Engineer: The target is small ribosomal subunit protein bS6 from Actinomycetes, possibly only one domain of it, and the binder is a 68-residue minibinder. Here are both sequences.
Target: MGEFCPPRAYPAASRRTTQTSCHGTTVADQPIGGEYVLRHYEVMVILDPSLEERTVAPSLDTYLNVIRTSGGSVEKLDVWGRRRLSFEINKKAEGIYAVIDLQASPEAVAELDRQLRLNESVLRTKVIRPEVR
Starting binder: PQHPNAGLSPNERLLERFYREMDRLVEKAKRGEVTREDIRRRQRKWGEIFPINMEFFLRIIRKILAQQ
How does the starting design sit?

Analyst: Helices 1 and 3 supply most of its contacts, across target strands and nearby loops. On helix 1, the binder's Leu15 rests against the target's Phe87 and Arg124, while Asp23 forms a salt bridge with Lys126. On helix 3, Phe56 fills a largely greasy patch including Met44, Trp80, Val99 and Ile128, and Arg59 and Lys63 pair with Glu42 and Asp101. All of this is computed, not measured: the structures are models, and any change in binding is a shift in how a structure prediction model scores the interface.

Engineer: Take proline in place of Phe57 together with lysine in place of Arg59. Phe57 touches the target's Ile128, and Arg59 bridges to Glu42 and Asp101.

Analyst: The pair is predicted to destabilize the complex strongly, so the starting design remains the incumbent. The model finds no reliable placement for either new residue. Proline inside a helix may disturb the backbone, but the two effects can't be separated.

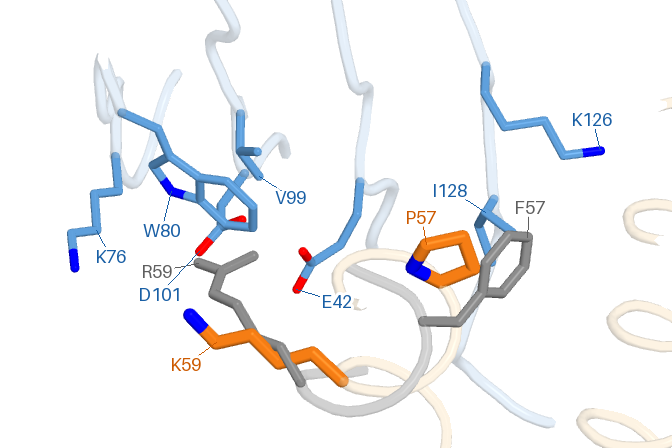
Lysine in place of Arg59 and proline in place of Phe57, laid onto the earlier pose near Glu42, Asp101 and Ile128, with old side chains gray, new ones orange and target residues blue. Each close-up shows one of several predicted models, with close polar atoms joined by dashes; some don't hold up in repeat predictions, and the text doesn't count them.

Engineer: What about glycine in place of Asp23, plus lysine in place of Phe57? That touches the Lys126 salt bridge and the Ile128 contact.

Analyst: Expected to hurt badly; the incumbent stays. Again the model commits to no position for the new side chains. Glycine can't offer Lys126 a negative charge, and lysine is a poor match for greasy Ile128, though either could be responsible.

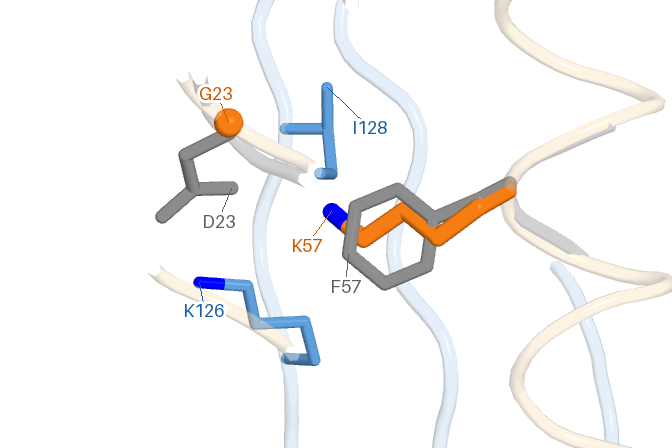
Lysine in place of Phe57 and glycine in place of Asp23, laid onto the earlier pose near Lys126 and Ile128.

Engineer: Next, glutamate in place of Leu15, which lies on Phe87 and Arg124, and glutamine in place of Phe56, which sits in that greasy patch.

Analyst: A large loss is predicted for the complex, and neither replacement is kept. No trustworthy contacts emerge for the new residues. Both swaps put polarity where a nonpolar side chain was, which probably costs contact with the target's greasy residues.

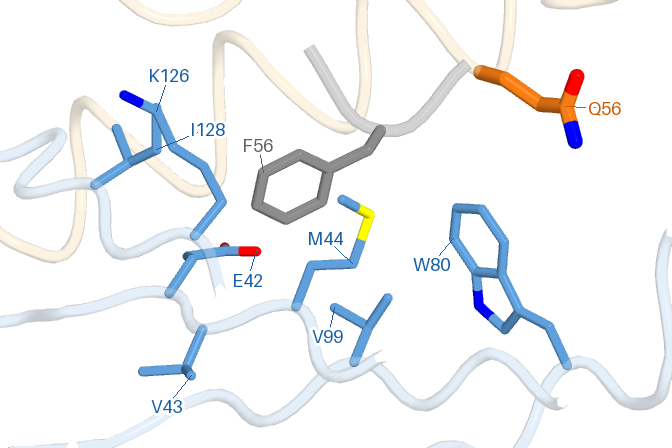
Glutamine in place of Phe56, laid onto the earlier pose near Met44, Trp80, Val99 and Ile128.

Engineer: Then tyrosine in place of Phe50, which touches Ser86 and Phe87 from a loop, along with valine in place of Arg59, the partner of Glu42 and Asp101.

Analyst: This design too is predicted to destabilize the complex severely, leaving the incumbent unchanged. The modelled interface can't be read with confidence. Valine has no charge to offer the two acids, a likely part of the problem, but tyrosine's share is unknown.

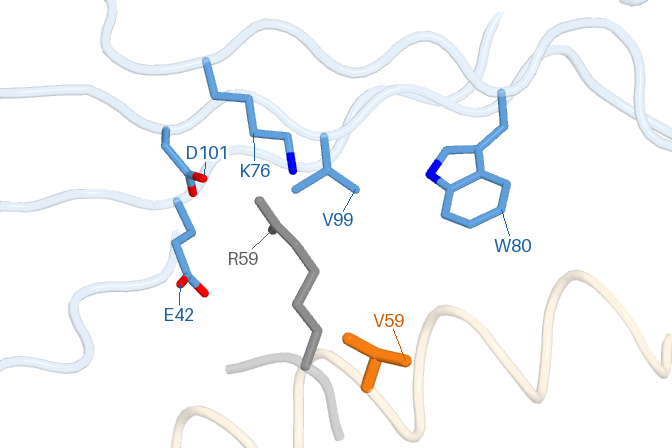
Valine in place of Arg59, near Glu42, Trp80, Val99 and Asp101.

Engineer: Consider phenylalanine in place of Tyr19, which touches Lys126, and proline in place of Ile52, which touches Trp80, Arg83 and Tyr97.

Analyst: Together they are predicted to stabilize the complex, and both carry forward into a new incumbent. Phe19 reaches Met44 and Arg124 as well as Lys126; Pro52 keeps all three of its neighbors. The pose shifts, and the binder's Asn53 gains a hydrogen bond to Tyr97, while Leu15 and Phe50 lose Phe87. Losing tyrosine's hydroxyl may suit the spot beside Met44, but the credit can't be divided.

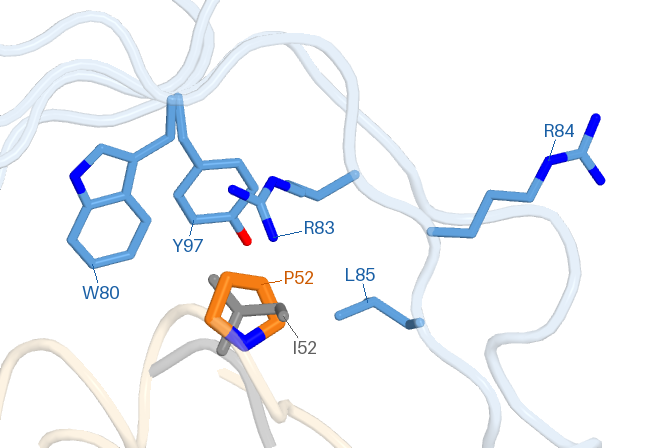
Proline in place of Ile52, near Trp80, Arg83, Leu85 and Tyr97.

Engineer: On that design, how does lysine in place of Ile49 do? The isoleucine touches Phe87.

Analyst: Essentially no change is expected, so it isn't adopted. Lys49 gives up Phe87, while its backbone hydrogen-bonds to Ser86. The two may roughly offset each other, since a backbone bond depends little on the side chain.

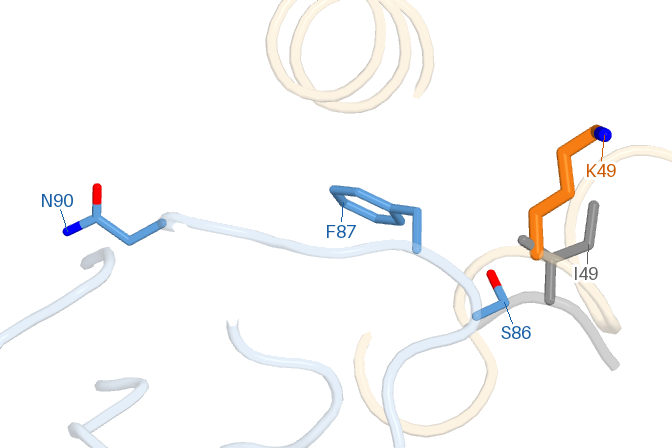
Lysine in place of Ile49, near Ser86, Phe87 and Asn90.

Engineer: And tryptophan in place of Phe19, now against Met44, Arg124 and Lys126?

Analyst: Predicted stability barely moves, and Phe19 stays. Trp19 keeps Met44 and Lys126 but not Arg124, which instead pairs with the binder's Glu12. Phe57 loses Lys126 and Ile128. Another large aromatic apparently serves about as well here.

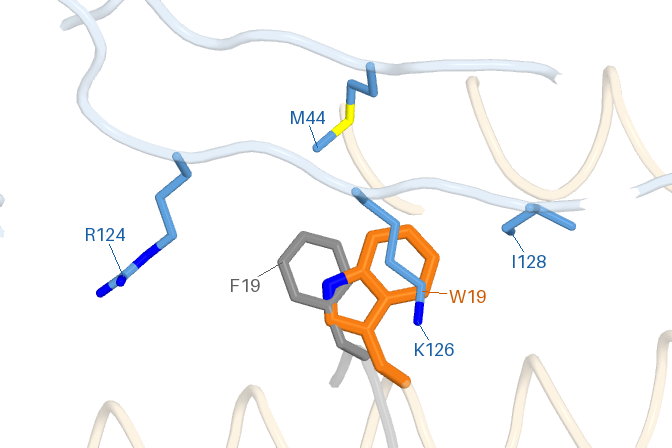
Tryptophan in place of Phe19, near Met44, Arg124, Lys126 and Ile128.

Engineer: Try methionine in place of Arg42, on helix 2, which has no steady contact with the target.

Analyst: It is expected to help, and Met42 joins the incumbent. It makes no steady target contact either. Elsewhere, Met22 reaches Ile128, Arg59 pairs with Glu42 and Ile60 touches Pro130, while Phe57 loses Lys126 and Ile128. Those contacts don't show how a residue away from the interface produces the gain.

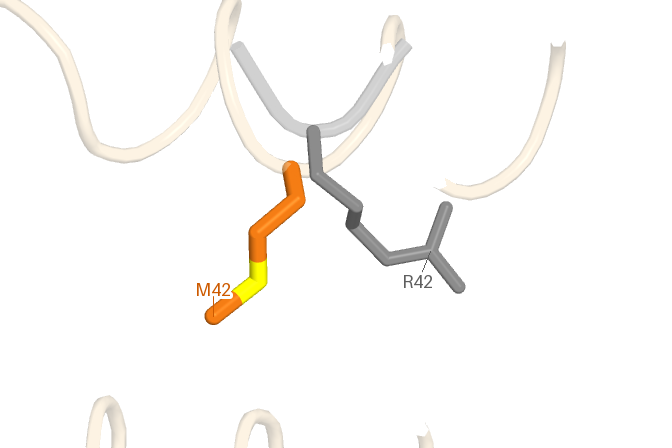
Methionine in place of Arg42, with no target residue close enough to be drawn.

Engineer: Now valine in place of Asp23, by itself. The aspartate holds the salt bridge with Lys126.

Analyst: The complex is predicted to be strongly destabilized, so Asp23 remains. Val23 only grazes Lys126 and Ile128. Some contacts appear elsewhere, but an uncharged side chain can't replace the salt bridge, the likeliest reason for the loss.

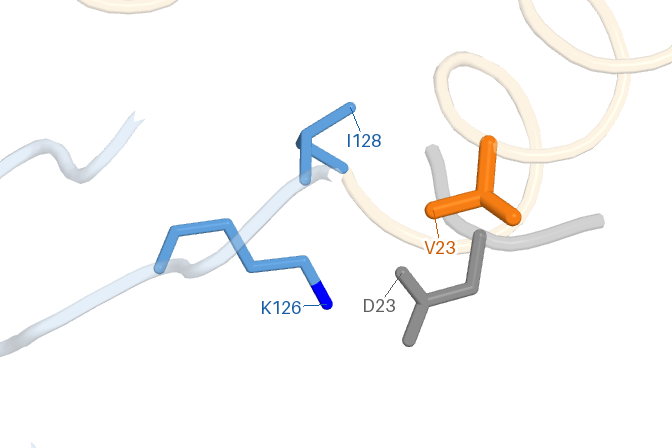
Valine in place of Asp23, near Lys126 and Ile128.

Engineer: What of lysine in place of Leu15, which rests on Arg124, with phenylalanine in place of Arg59, which pairs with Glu42 and touches Val99?

Analyst: Expected to hurt, and by a wide margin; the incumbent holds. The new contacts can't be trusted. Lysine would bring positive charge towards Arg124, and phenylalanine would leave Glu42 without that partner, so both are plausible culprits.

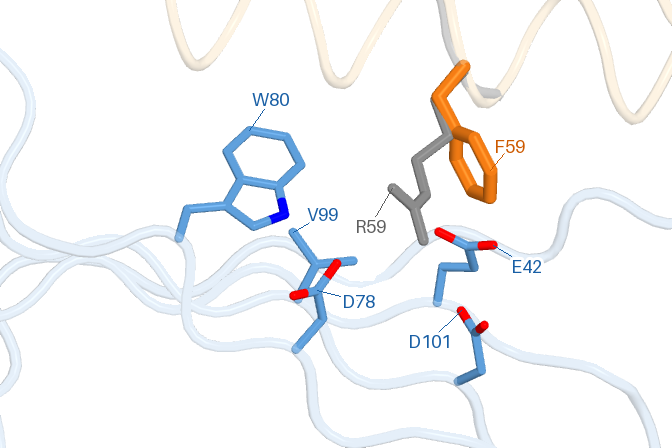
Phenylalanine in place of Arg59, laid onto the earlier pose near Glu42, Trp80, Val99 and Asp101.

Engineer: Histidine in place of Asn11, which touches Phe87, and leucine in place of Ile64, which touches Pro130?

Analyst: No real difference is predicted, and the pair is set aside. His11 moves to Ser86, while Leu64 keeps Pro130 and adds Glu131 and Val132. Leucine and isoleucine are similar in size and greasiness, which fits the small effect.

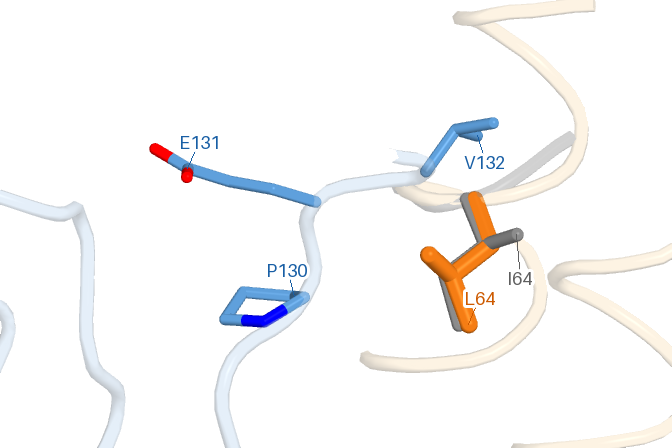
Leucine in place of Ile64, near Pro130, Glu131 and Val132.

Engineer: Next is arginine in place of Glu55, which lies against Trp80 and forms a salt bridge with Arg83.

Analyst: That replacement is predicted to destabilize the complex greatly, and Glu55 is retained. Arg55 still touches Trp80 but now places like charge near Arg83. Repulsion in place of attraction is the probable cause.

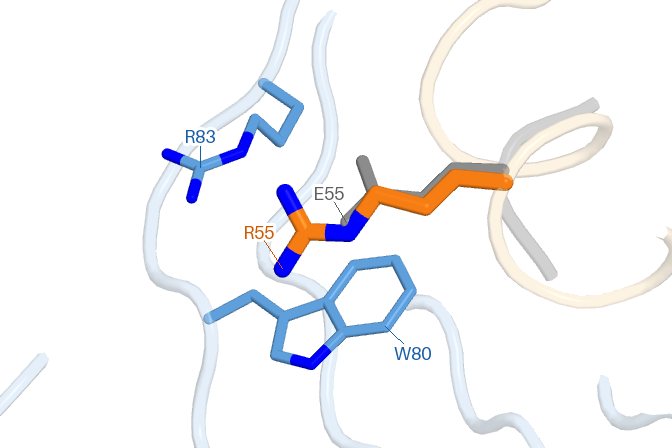
Arginine in place of Glu55, near Trp80 and Arg83.

Engineer: Isoleucine in place of Phe56, which touches Glu42, Met44, Val99 and Ile128, plus arginine in place of Lys63, which pairs with Glu42 and Asp101?

Analyst: The combination is expected to hurt, clearly though not drastically, and is dropped. Ile56 touches Met44, Trp80, Tyr97 and Val99 but misses Ile128; Arg63 keeps both salt bridges. The smaller, non-aromatic side chain may fill the patch less well, but the design doesn't isolate it.

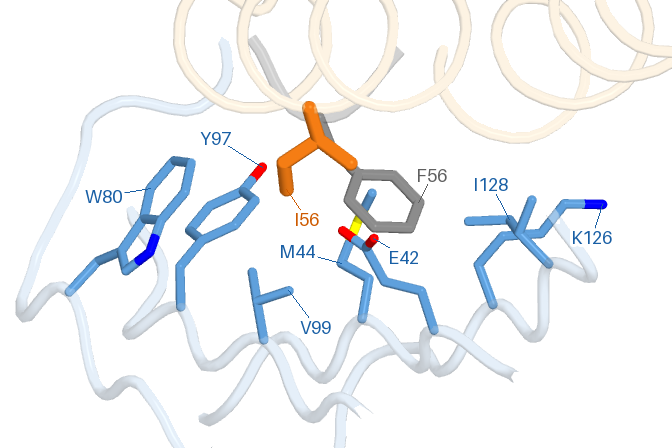
Isoleucine in place of Phe56, near Met44, Trp80, Val99 and Ile128.

Engineer: Back to Asp23 and its Lys126 salt bridge: tryptophan in its place?

Analyst: A severe loss of predicted stability follows, and the aspartate stays. The model gives no dependable position for Trp23. It is bulky and lacks the negative charge that Lys126 would pair with.

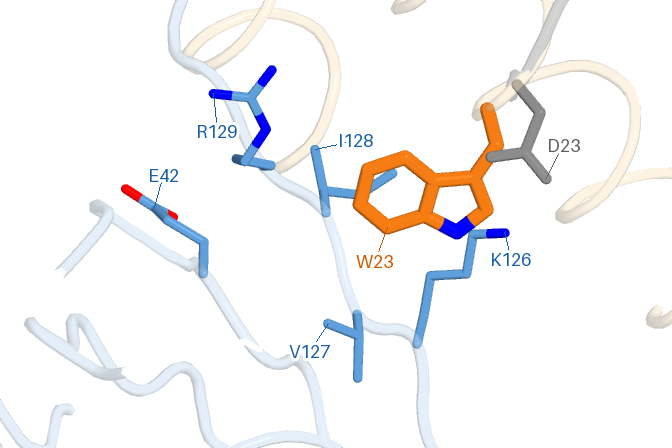
Tryptophan in place of Asp23, laid onto the earlier pose near Lys126, Ile128 and Arg129.

Engineer: Isoleucine in place of Phe19, with lysine in place of Ile60? Phe19 touches Met44, Arg124 and Lys126; Ile60 touches Glu42, Ile128 and Pro130.

Analyst: Together they are predicted to destabilize the complex heavily, so neither is adopted. Their contacts are too uncertain to interpret. One swap removes an aromatic ring and the other puts charge beside greasy Ile128; which matters more is unknown.

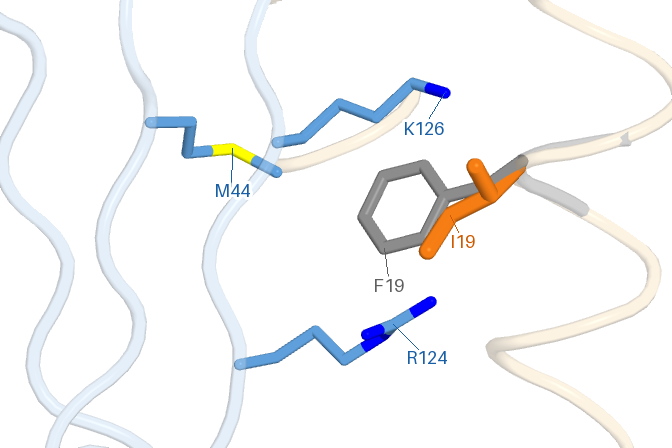
Isoleucine in place of Phe19, laid onto the earlier pose near Met44, Arg124 and Lys126.

Engineer: Aspartate in place of Glu55, then, keeping the charge beside Trp80 and Arg83?

Analyst: It is expected to hurt, a plain loss, and Glu55 remains. Asp55 touches Trp80 but no longer bridges to Arg83. Its shorter side chain probably falls short.

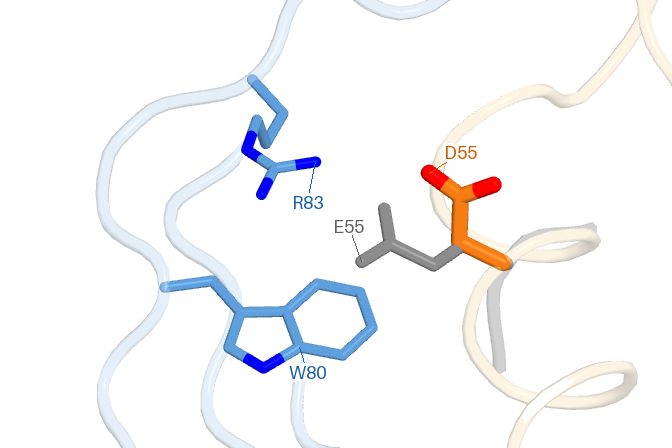
Aspartate in place of Glu55, near Trp80 and Arg83.

Engineer: And lysine in place of Glu55, at the same spot?

Analyst: The complex is predicted to be destabilized, again plainly, and the incumbent stands. Lys55 keeps Trp80 but loses the Arg83 salt bridge, as expected when a positive charge replaces a negative one.

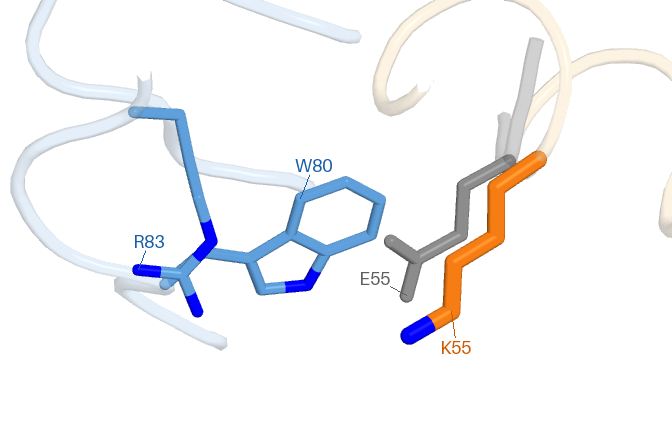
Lysine in place of Glu55, near Trp80 and Arg83.

Engineer: Methionine in place of both Asn11, which touches Phe87, and Pro52, which touches Trp80, Arg83 and Tyr97?

Analyst: This double replacement is expected to hurt and isn't kept. Met11 touches Ala93 instead of Phe87, and Met52 keeps Trp80 and Tyr97 but not Arg83. Glu55 also loses its Arg83 salt bridge, which may contribute, though neither methionine can be singled out.

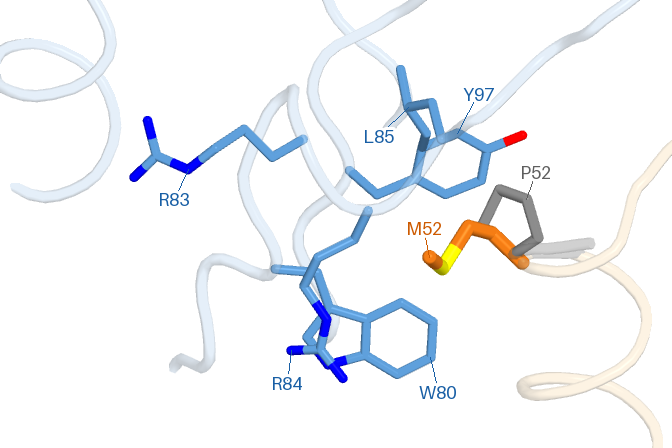
Methionine in place of Pro52, near Trp80, Arg83, Leu85 and Tyr97.

Engineer: So which design comes out on top?

Analyst: The incumbent carrying Phe19, Pro52 and Met42. It is predicted to be far more stable in complex than the starting design.
Final binder: PQHPNAGLSPNERLLERFFREMDRLVEKAKRGEVTREDIRRMQRKWGEIFPPNMEFFLRIIRKILAQQ

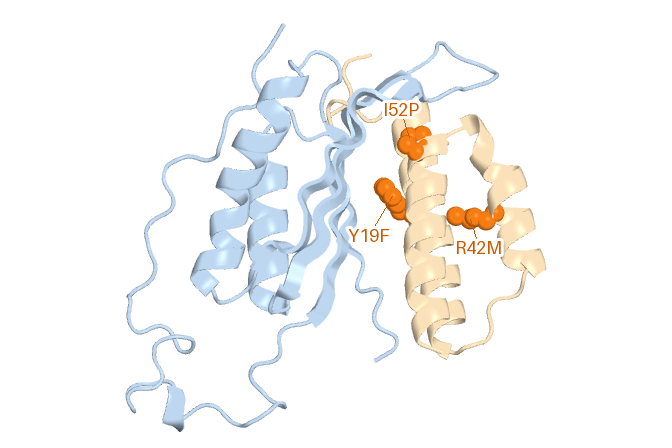
The whole final complex, target pale blue and binder pale orange, with the side chains that differ from the start as orange spheres.

Engineer: What does this target want from a binder?

Analyst: The predictions favor matching its charges and covering its greasy patches. The clearest lessons come from single replacements. Position 23 needs a negative charge for Lys126, since valine and tryptophan both cost heavily. Position 55 favors glutamate, long enough to reach Arg83 while lying on Trp80; aspartate is too short, and lysine and arginine carry the wrong charge.

Other lessons are less certain because edits came together. Position 19 seems to want a large aromatic: phenylalanine and tryptophan score alike, and isoleucine appears only in a poor pair. Phenylalanine at 56 looks best for the patch around Met44, Val99 and Ile128, and arginine at 59 for Glu42. Leucine at 15 and isoleucine at 60 are better left greasy, judging by the charged swaps. Proline is accepted at 52, near the start of helix 3, but appears in a damaging pair at 57, deeper in that helix.

Position 49 tolerates lysine, and methionine at 42 helps without touching the target. What to avoid is positive charge facing Arg83, and loss of the acid facing Lys126.